User: The target is a cadmium efflux system accessory protein from Bacillota: MSSEKVTRLSNDTCDTFSYDEEKVSRIRAKIDQVSGVEMIFKALSDATRLKIAYALTLEKELCVCDVANIIGATTATASHHLRLLRNMGLARYRKEGKMVFYSLEDDHVRQLVSIAMIHEKEGIRHGR

The starting minibinder is: MRKLTRAEKMKKILEIADAAEKIIAKIDEGMNKRKSKKYTKEEKEKLDELFKEYDRKVEEVKAQ

Modelled complex:
């Protein structure tokens, strides 16, 4: 099948829609694998919730009261965000007497938050 | 009962959480206007019921 590509003044547009059929087909067959994964990013996009997740990368676990004091919020607010993280599969807890301690669900969640922090810091260090 | 995908369950959980967050924020707004900065007995009971209802709704979503 012959190409229908037309000369353009801008490299970011096409007068005639033309694409690499084999490459696109191969990738298209895989793209739906992201389904559900976007919710992890939505759960972490709240500024307060991200601070909590970051605090949990700095300590193995934190009780709800410590989280509230770290983020400068009420215990109700801290508990709410921690419950949401848990219900989204990003955090887990254990009870010890009357205390509830939260930690990140696994090392993958810890790495996700940590890599985001590193990426932001690298951008700053490269003279931006 | 319709089966929900993981993505649909997570979306519903976020919606339930957003609704609960607004109620908590309103209660906290009232508390922060007072000098004591303490929840009243009525506010503590309301928060307790809110978290019980939140947990119940989340479990219903997870079961679908």

Where do they meet?

Model: Two binder helices and a loop lie against a mostly helical target site, spanning Ser35 to Arg49 and Thr74 to Met88. Every structure and outcome here is computed, and none is measured.

User: Binder Ile24 touches target Ala76 and His80, and binder Asp28 hydrogen-bonds to target Thr74 and Thr77. What does Ile24→Phe + Asp28→Ile do?

Model: The calculation strongly disfavors it and finds no reliable pose. Crowding or lost hydrogen bonds could be responsible.

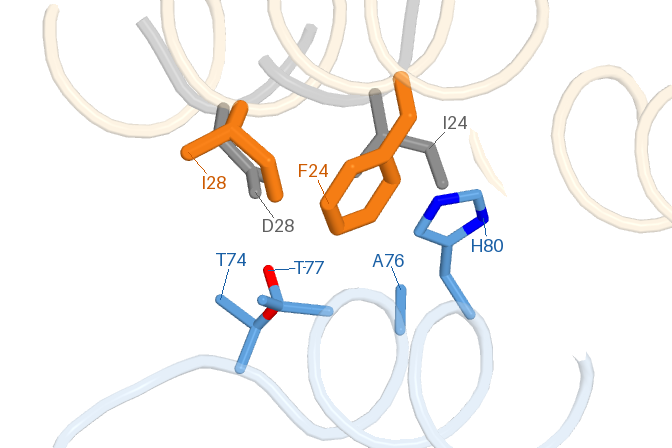
Ile24→Phe + Asp28→Ile by target Thr74, Ala76, Thr77 and His80, with old side chains gray, new ones orange and target residues blue. In every panel, a dashed line is a polar contact in that particular model; the text follows the consensus of the predictions, so the two can differ.

User: And Glu21→Pro + Ile24→Met? Both original residues touch target His80.

Model: Predicted binding is weaker, and the binder's placement is uncertain. Proline may disrupt its first helix.

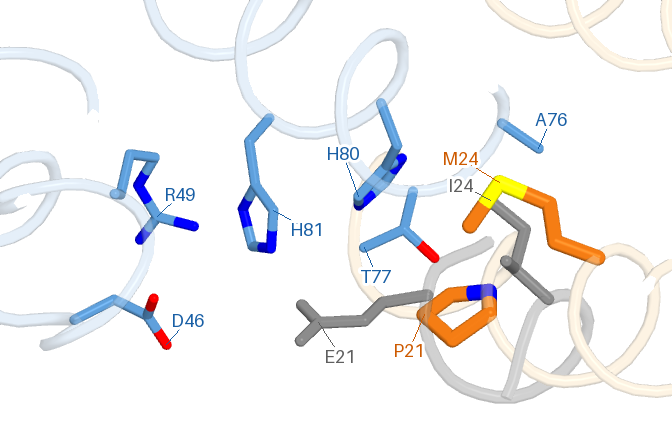
Glu21→Pro + Ile24→Met near target Asp46, Ala76 and His80.

User: What about Leu14→Tyr, where leucine meets target Lys42, Leu84 and Met88?

Model: Predicted binding is about unchanged, so the starting design remains the parent sequence. Tyrosine adds hydrogen bonds to the target backbone at Met39 and Ala43, perhaps only repaying the cost of burying its hydroxyl.

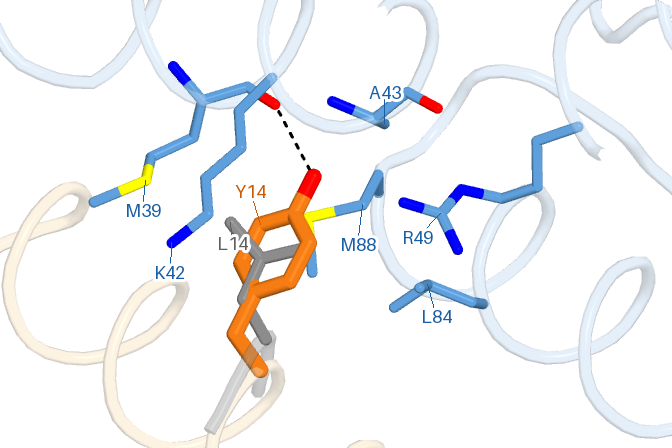
Leu14→Tyr beside target Met39 and Ala43.

User: How about Leu14→Phe + Met31→Tyr? The methionine grazes target Thr74.

Model: This variant is favored by the calculation and becomes the parent sequence. Phenylalanine keeps leucine's contacts and reaches target Met39 and Ala43, while tyrosine rests against target Thr74. Fuller packing at either position could explain the gain.

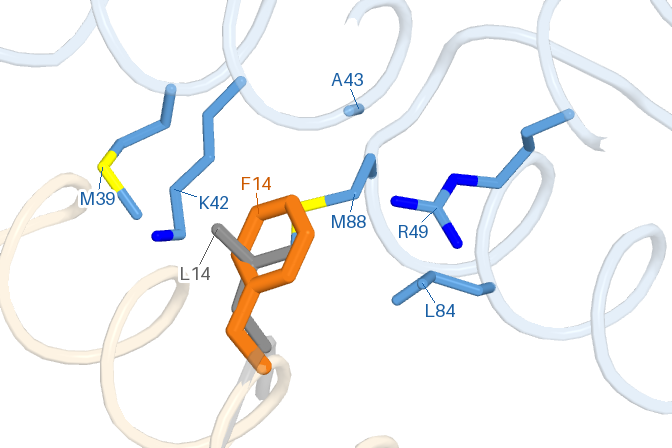
Leu14→Phe among target Met39, Lys42, Ala43, Leu84 and Met88.

User: What of Phe14→Val + Tyr54→Phe? That tyrosine leans on target Arg83.

Model: It is predicted to bind far more weakly. Valine reaches only target Met88, whereas binder Phe54 still meets Arg83, so the lost ring at 14 is the likelier cause.

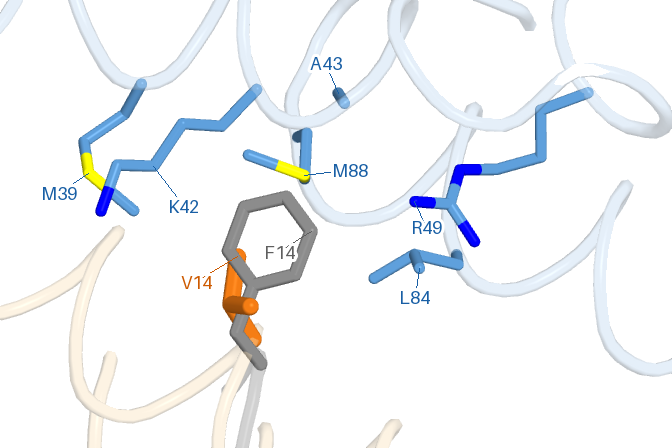
Phe14→Val facing target Met39, Leu84 and Met88.

User: And Tyr54→Phe alone?

Model: The calculation shows little difference, and the replacement is not kept. The ring trades target Arg83 for His80. This points to valine as the previous variant's problem.

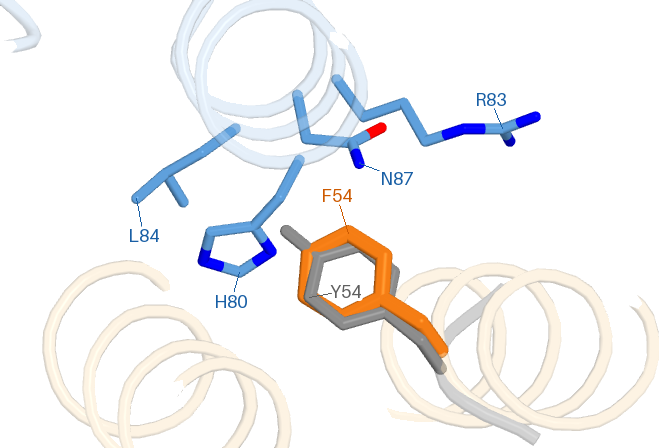
Tyr54→Phe near target His80 and Arg83.

User: Binder Glu21 touches target His80, and binder Asp55 forms a salt bridge with target Arg83. What about Glu21→Ala + Asp55→His?

Model: The pair is disfavored by the calculation. Alanine still touches His80, but histidine finds no lasting partner, suggesting that the salt bridge matters.

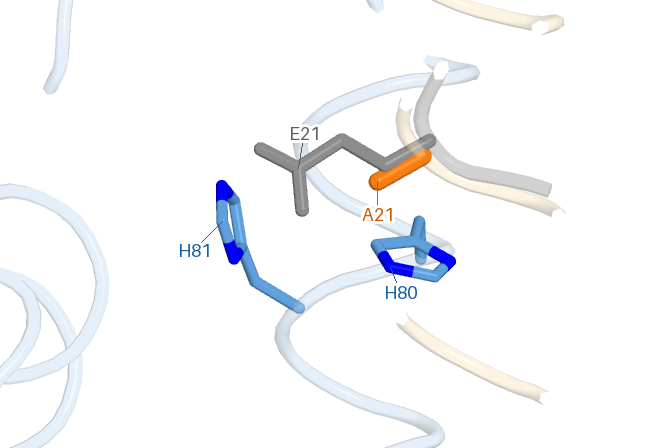
Glu21→Ala beside target His80 and His81.

User: How does Asp28→Leu + Phe51→Glu fare? The aspartate bonds to target Thr74 and Thr77, and the ring covers target Ala76, His80 and Arg83.

Model: Weaker binding is predicted. Leucine touches Thr74 but cannot make those hydrogen bonds, and glutamate retains only Arg83. Its new salt bridge there apparently cannot offset the combined losses.

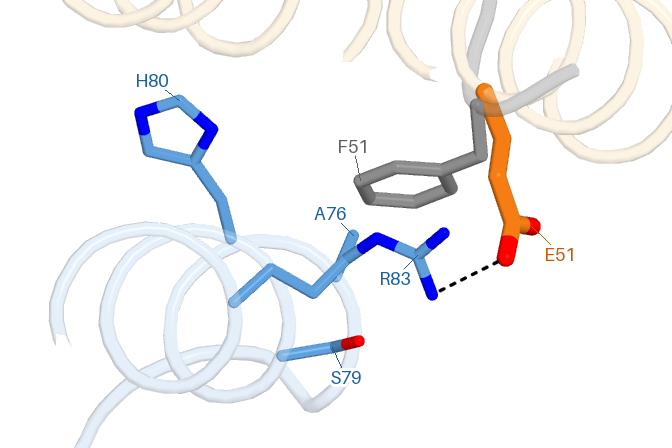
Phe51→Glu opposite target Ala76, His80 and Arg83.

User: And Tyr39→Phe + Val58→Met? The loop tyrosine hydrogen-bonds to target Thr74 and touches Ala76; the valine meets target Asn87.

Model: This variant is predicted to bind more tightly, and both replacements carry forward. Phenylalanine lies against Thr74 and Ala76, methionine keeps Asn87, and binder Phe51 gains target Ser79. Better packing may outweigh the lost hydrogen bonding, though neither replacement can be credited alone.

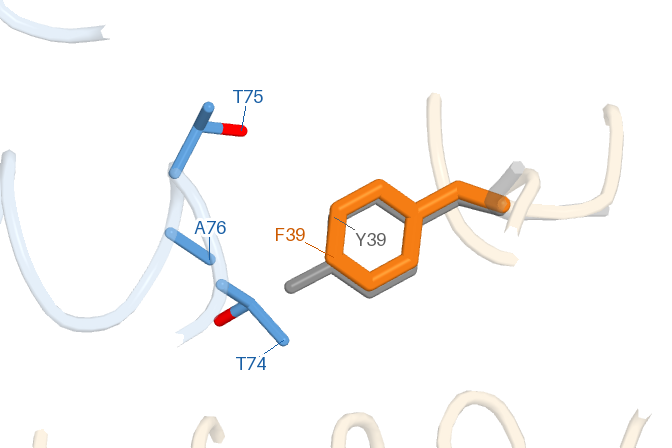
Tyr39→Phe by target Thr74, Thr75 and Ala76.

User: What about Glu21→Asn + Phe51→Met, where both current residues contact target His80?

Model: It is strongly disfavored by the calculation. Asparagine keeps His80, but methionine holds only target Arg83, losing Ala76, Ser79 and His80. A flexible chain probably covers this helix face less well than a broad ring.

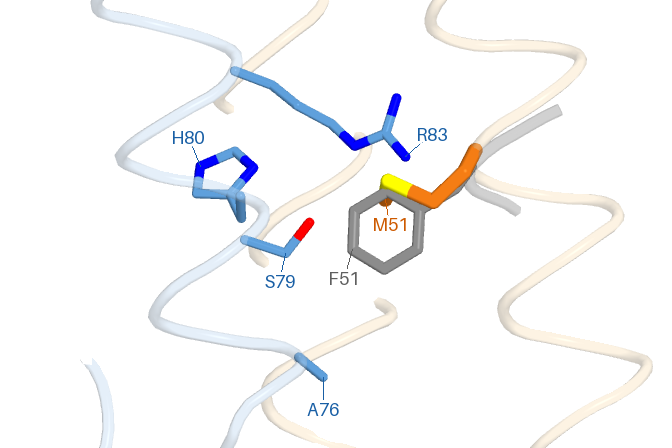
Phe51→Met with target Ala76, Ser79, His80 and Arg83.

User: Binder Phe14 sits between target Met39 and Met88, and binder Leu47 touches target Ala76. What does Phe14→Leu + Leu47→Glu do?

Model: Predicted binding becomes much weaker. Leucine misses target Met39 and Ala43, glutamate hardly reaches Ala76, and binder Phe39 loses Ala76 too. Nonpolar packing seems to suffer in both places.

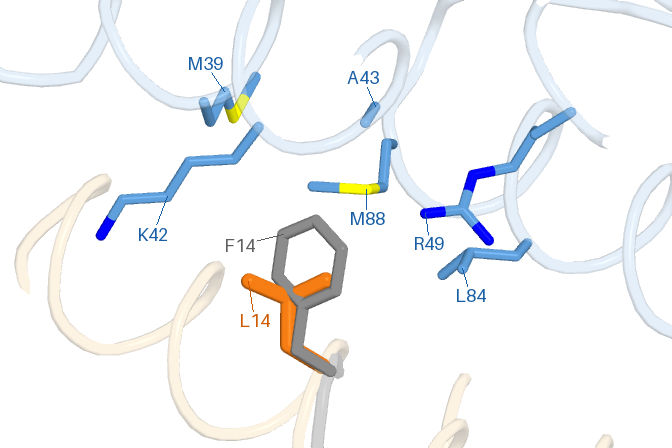
Phe14→Leu among target Met39, Ala43 and Met88.

User: And Phe51→Glu alone, replacing the ring across target Ala76, Ser79, His80 and Arg83?

Model: The calculation disfavors it. Glutamate forms a salt bridge with Arg83 and gives up the rest, so coverage appears worth more here than a charge pair.

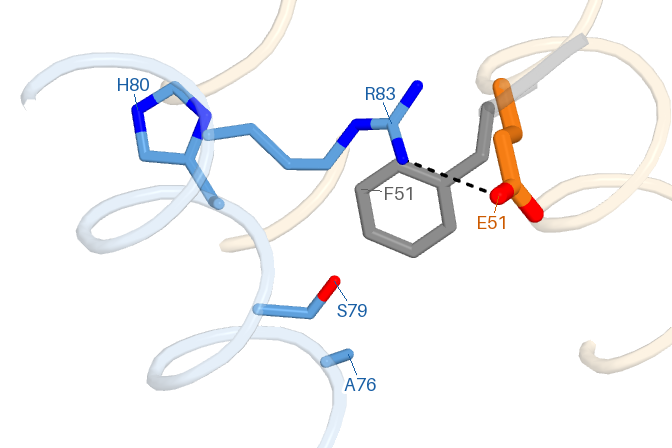
Phe51→Glu against target Ala76, Ser79, His80 and Arg83.

User: How about Ala17→Glu + Tyr31→Gly? These residues touch target Leu84 and Thr74, respectively.

Model: Far weaker binding is predicted, without a dependable pose. Glutamate may force a charge into a tight nonpolar spot, while glycine removes a side chain and may loosen the helix.

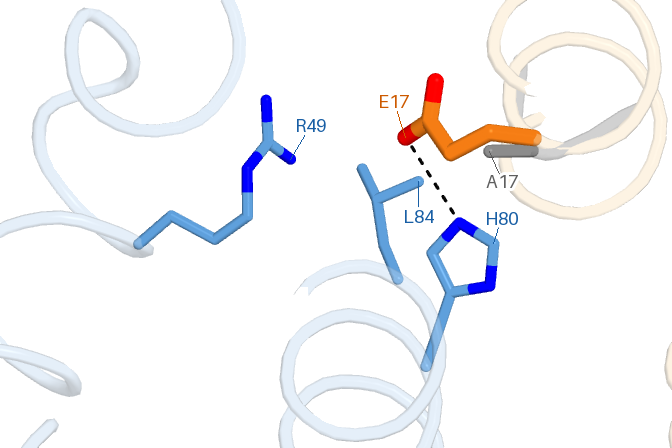
Ala17→Glu near target Arg49, His80 and Leu84.

User: What of Arg6→His, where arginine just brushes target Gly36 and Met88?

Model: The calculation is essentially indifferent, and the parent sequence stays. Histidine settles against Gly36, a peripheral contact that seems to add little.

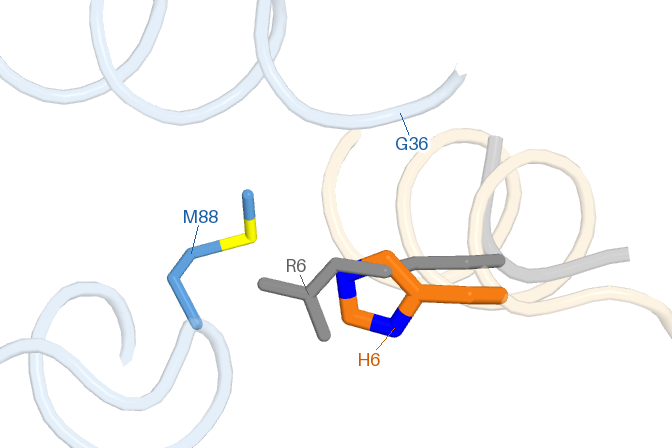
Arg6→His by target Gly36 and Met88.

User: And Asp55→Glu, at the salt bridge to target Arg83?

Model: Tighter binding is predicted, making this the parent sequence. Glutamate pairs with both target Arg83 and Arg86 and hydrogen-bonds to Asn87, while binder Tyr54 gains a bond to the backbone of target Leu84. The extra methylene probably brings the same charge within reach of more partners.

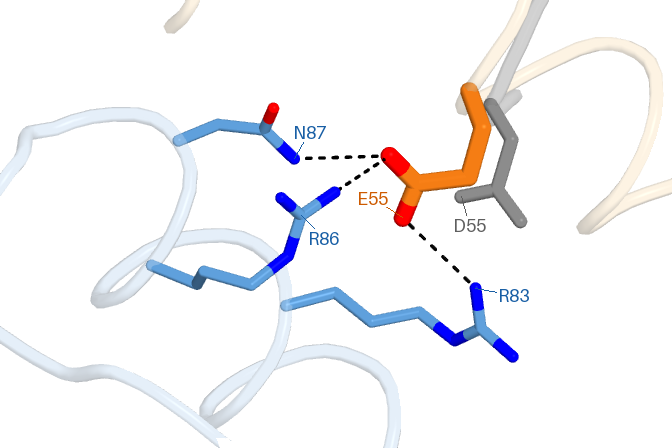
Asp55→Glu facing target Arg83, Arg86 and Asn87.

User: What does Glu55→Trp + Glu59→Thr do? The first holds those arginines; the second only skims target Asn87.

Model: The calculation disfavors it heavily and gives no trustworthy pose. Losing the salt bridges is a plausible cause, but there are no contacts to confirm it.

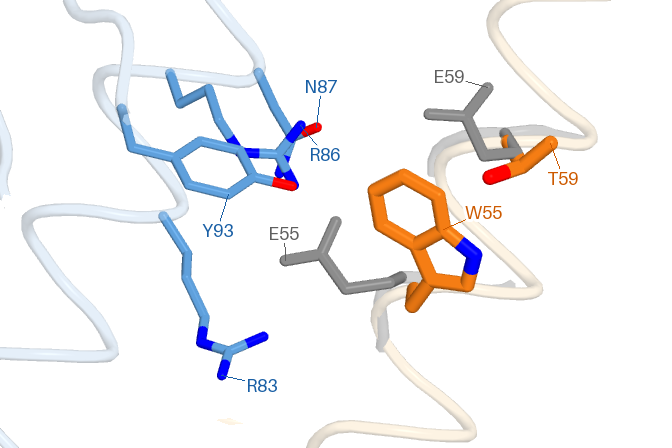
Glu55→Trp + Glu59→Thr near target Arg83, Arg86 and Asn87.

User: And Ile13→Met + Tyr54→Phe? Isoleucine touches target Asn87 and Met88; tyrosine meets target Arg83 and the Leu84 backbone.

Model: This pair is favored by the calculation and joins the parent sequence. Methionine makes only glancing contact, phenylalanine spans target His80, Arg83 and Leu84, and binder Glu21 gains a hydrogen bond to His80. Tyr54→Phe was neutral earlier, so the gain may depend on methionine or on the intervening replacements.

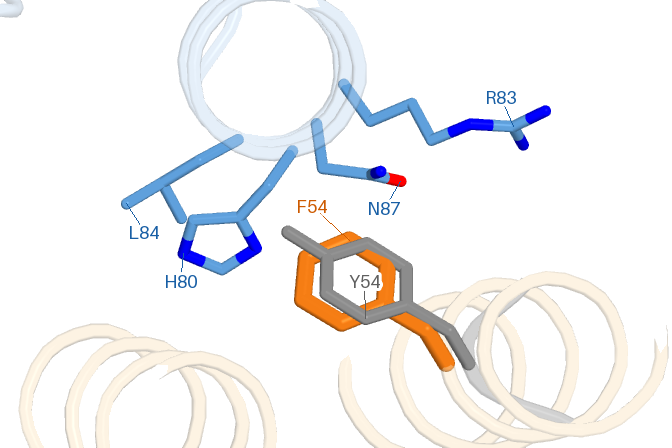
Tyr54→Phe among target His80, Arg83 and Leu84.

User: Binder Phe14 now touches target Lys42, Ala43 and Met88, and binder Phe51 still spans target Ala76 to Arg83. What about Phe14→Tyr + Phe51→Thr?

Model: It is predicted to bind more weakly. Tyrosine bonds to the Ala43 backbone. Threonine reaches only Arg83, hydrogen-bonding to it, and binder Glu55 loses its bridge to that arginine. The missing ring at 51 seems the likelier cause.

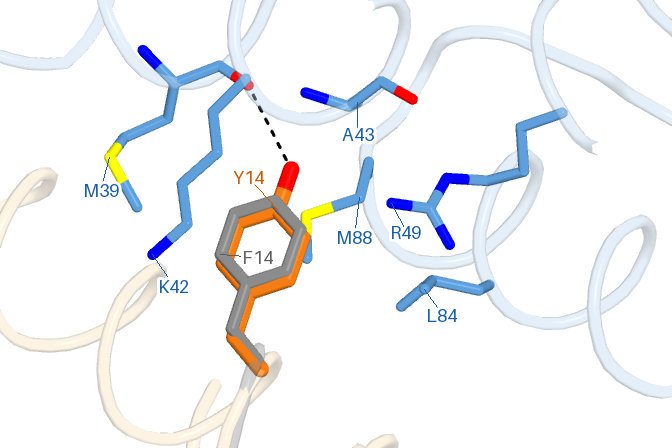
Phe14→Tyr beside target Lys42, Ala43 and Met88.

User: How does Ile24→Met + Glu55→Tyr fare? Isoleucine contacts target Ala76 and His80, and glutamate target Arg83, Arg86 and Asn87.

Model: Much weaker binding is predicted. Methionine shifts from target Ala76 to Thr77, and tyrosine makes no stable contact, again suggesting that the acid at 55 matters.

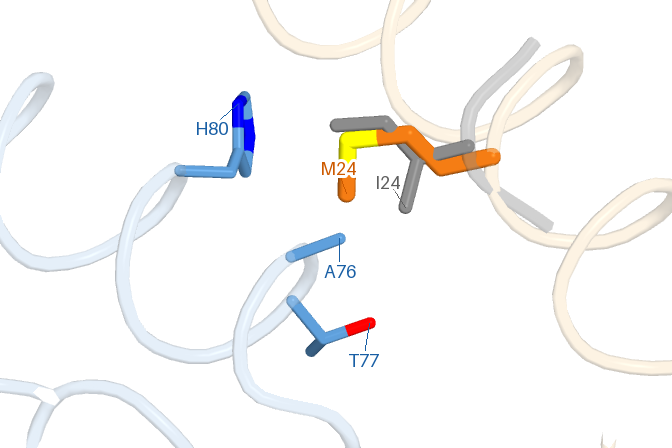
Ile24→Met by target Ala76, Thr77 and His80.

User: Which design comes out best overall?

Model: The one carrying Ile13→Met + Leu14→Phe + Met31→Tyr + Tyr39→Phe + Tyr54→Phe + Asp55→Glu + Val58→Met. It has a confidently modelled interface and is predicted to bind far more tightly than the start.

Its sequence is: MRKLTRAEKMKKMFEIADAAEKIIAKIDEGYNKRKSKKFTKEEKEKLDELFKEFERKMEEVKAQ

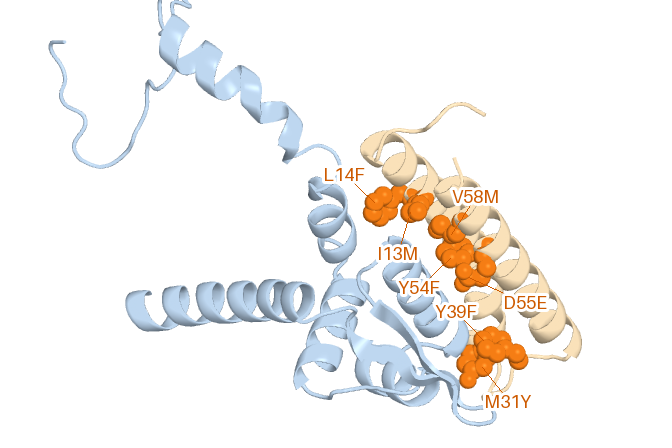
The final complex, with the target pale blue, the binder pale orange and side chains that differ from the start as orange spheres.

User: What does this target want from a binder?

Model: The predictions favor phenylalanine at binder position 14, against target Lys42, Ala43 and Met88, and at position 51, across target Ala76, Ser79, His80 and Arg83. At binder position 55 they favor glutamate, long enough to engage target Arg83, Arg86 and Asn87.

With less certainty, because these positions changed in pairs, they favor keeping the binder's small Ala17, nonpolar Ile24 and Leu47, and hydrogen-bonding Glu21 and Asp28, with rings at 31 and 39 around target Thr74. They disfavor shrinking the rings at 14 or 51, trading nonpolar packing for charge, and removing the acid at 55. Proline or glycine in the first helix is probably also best avoided.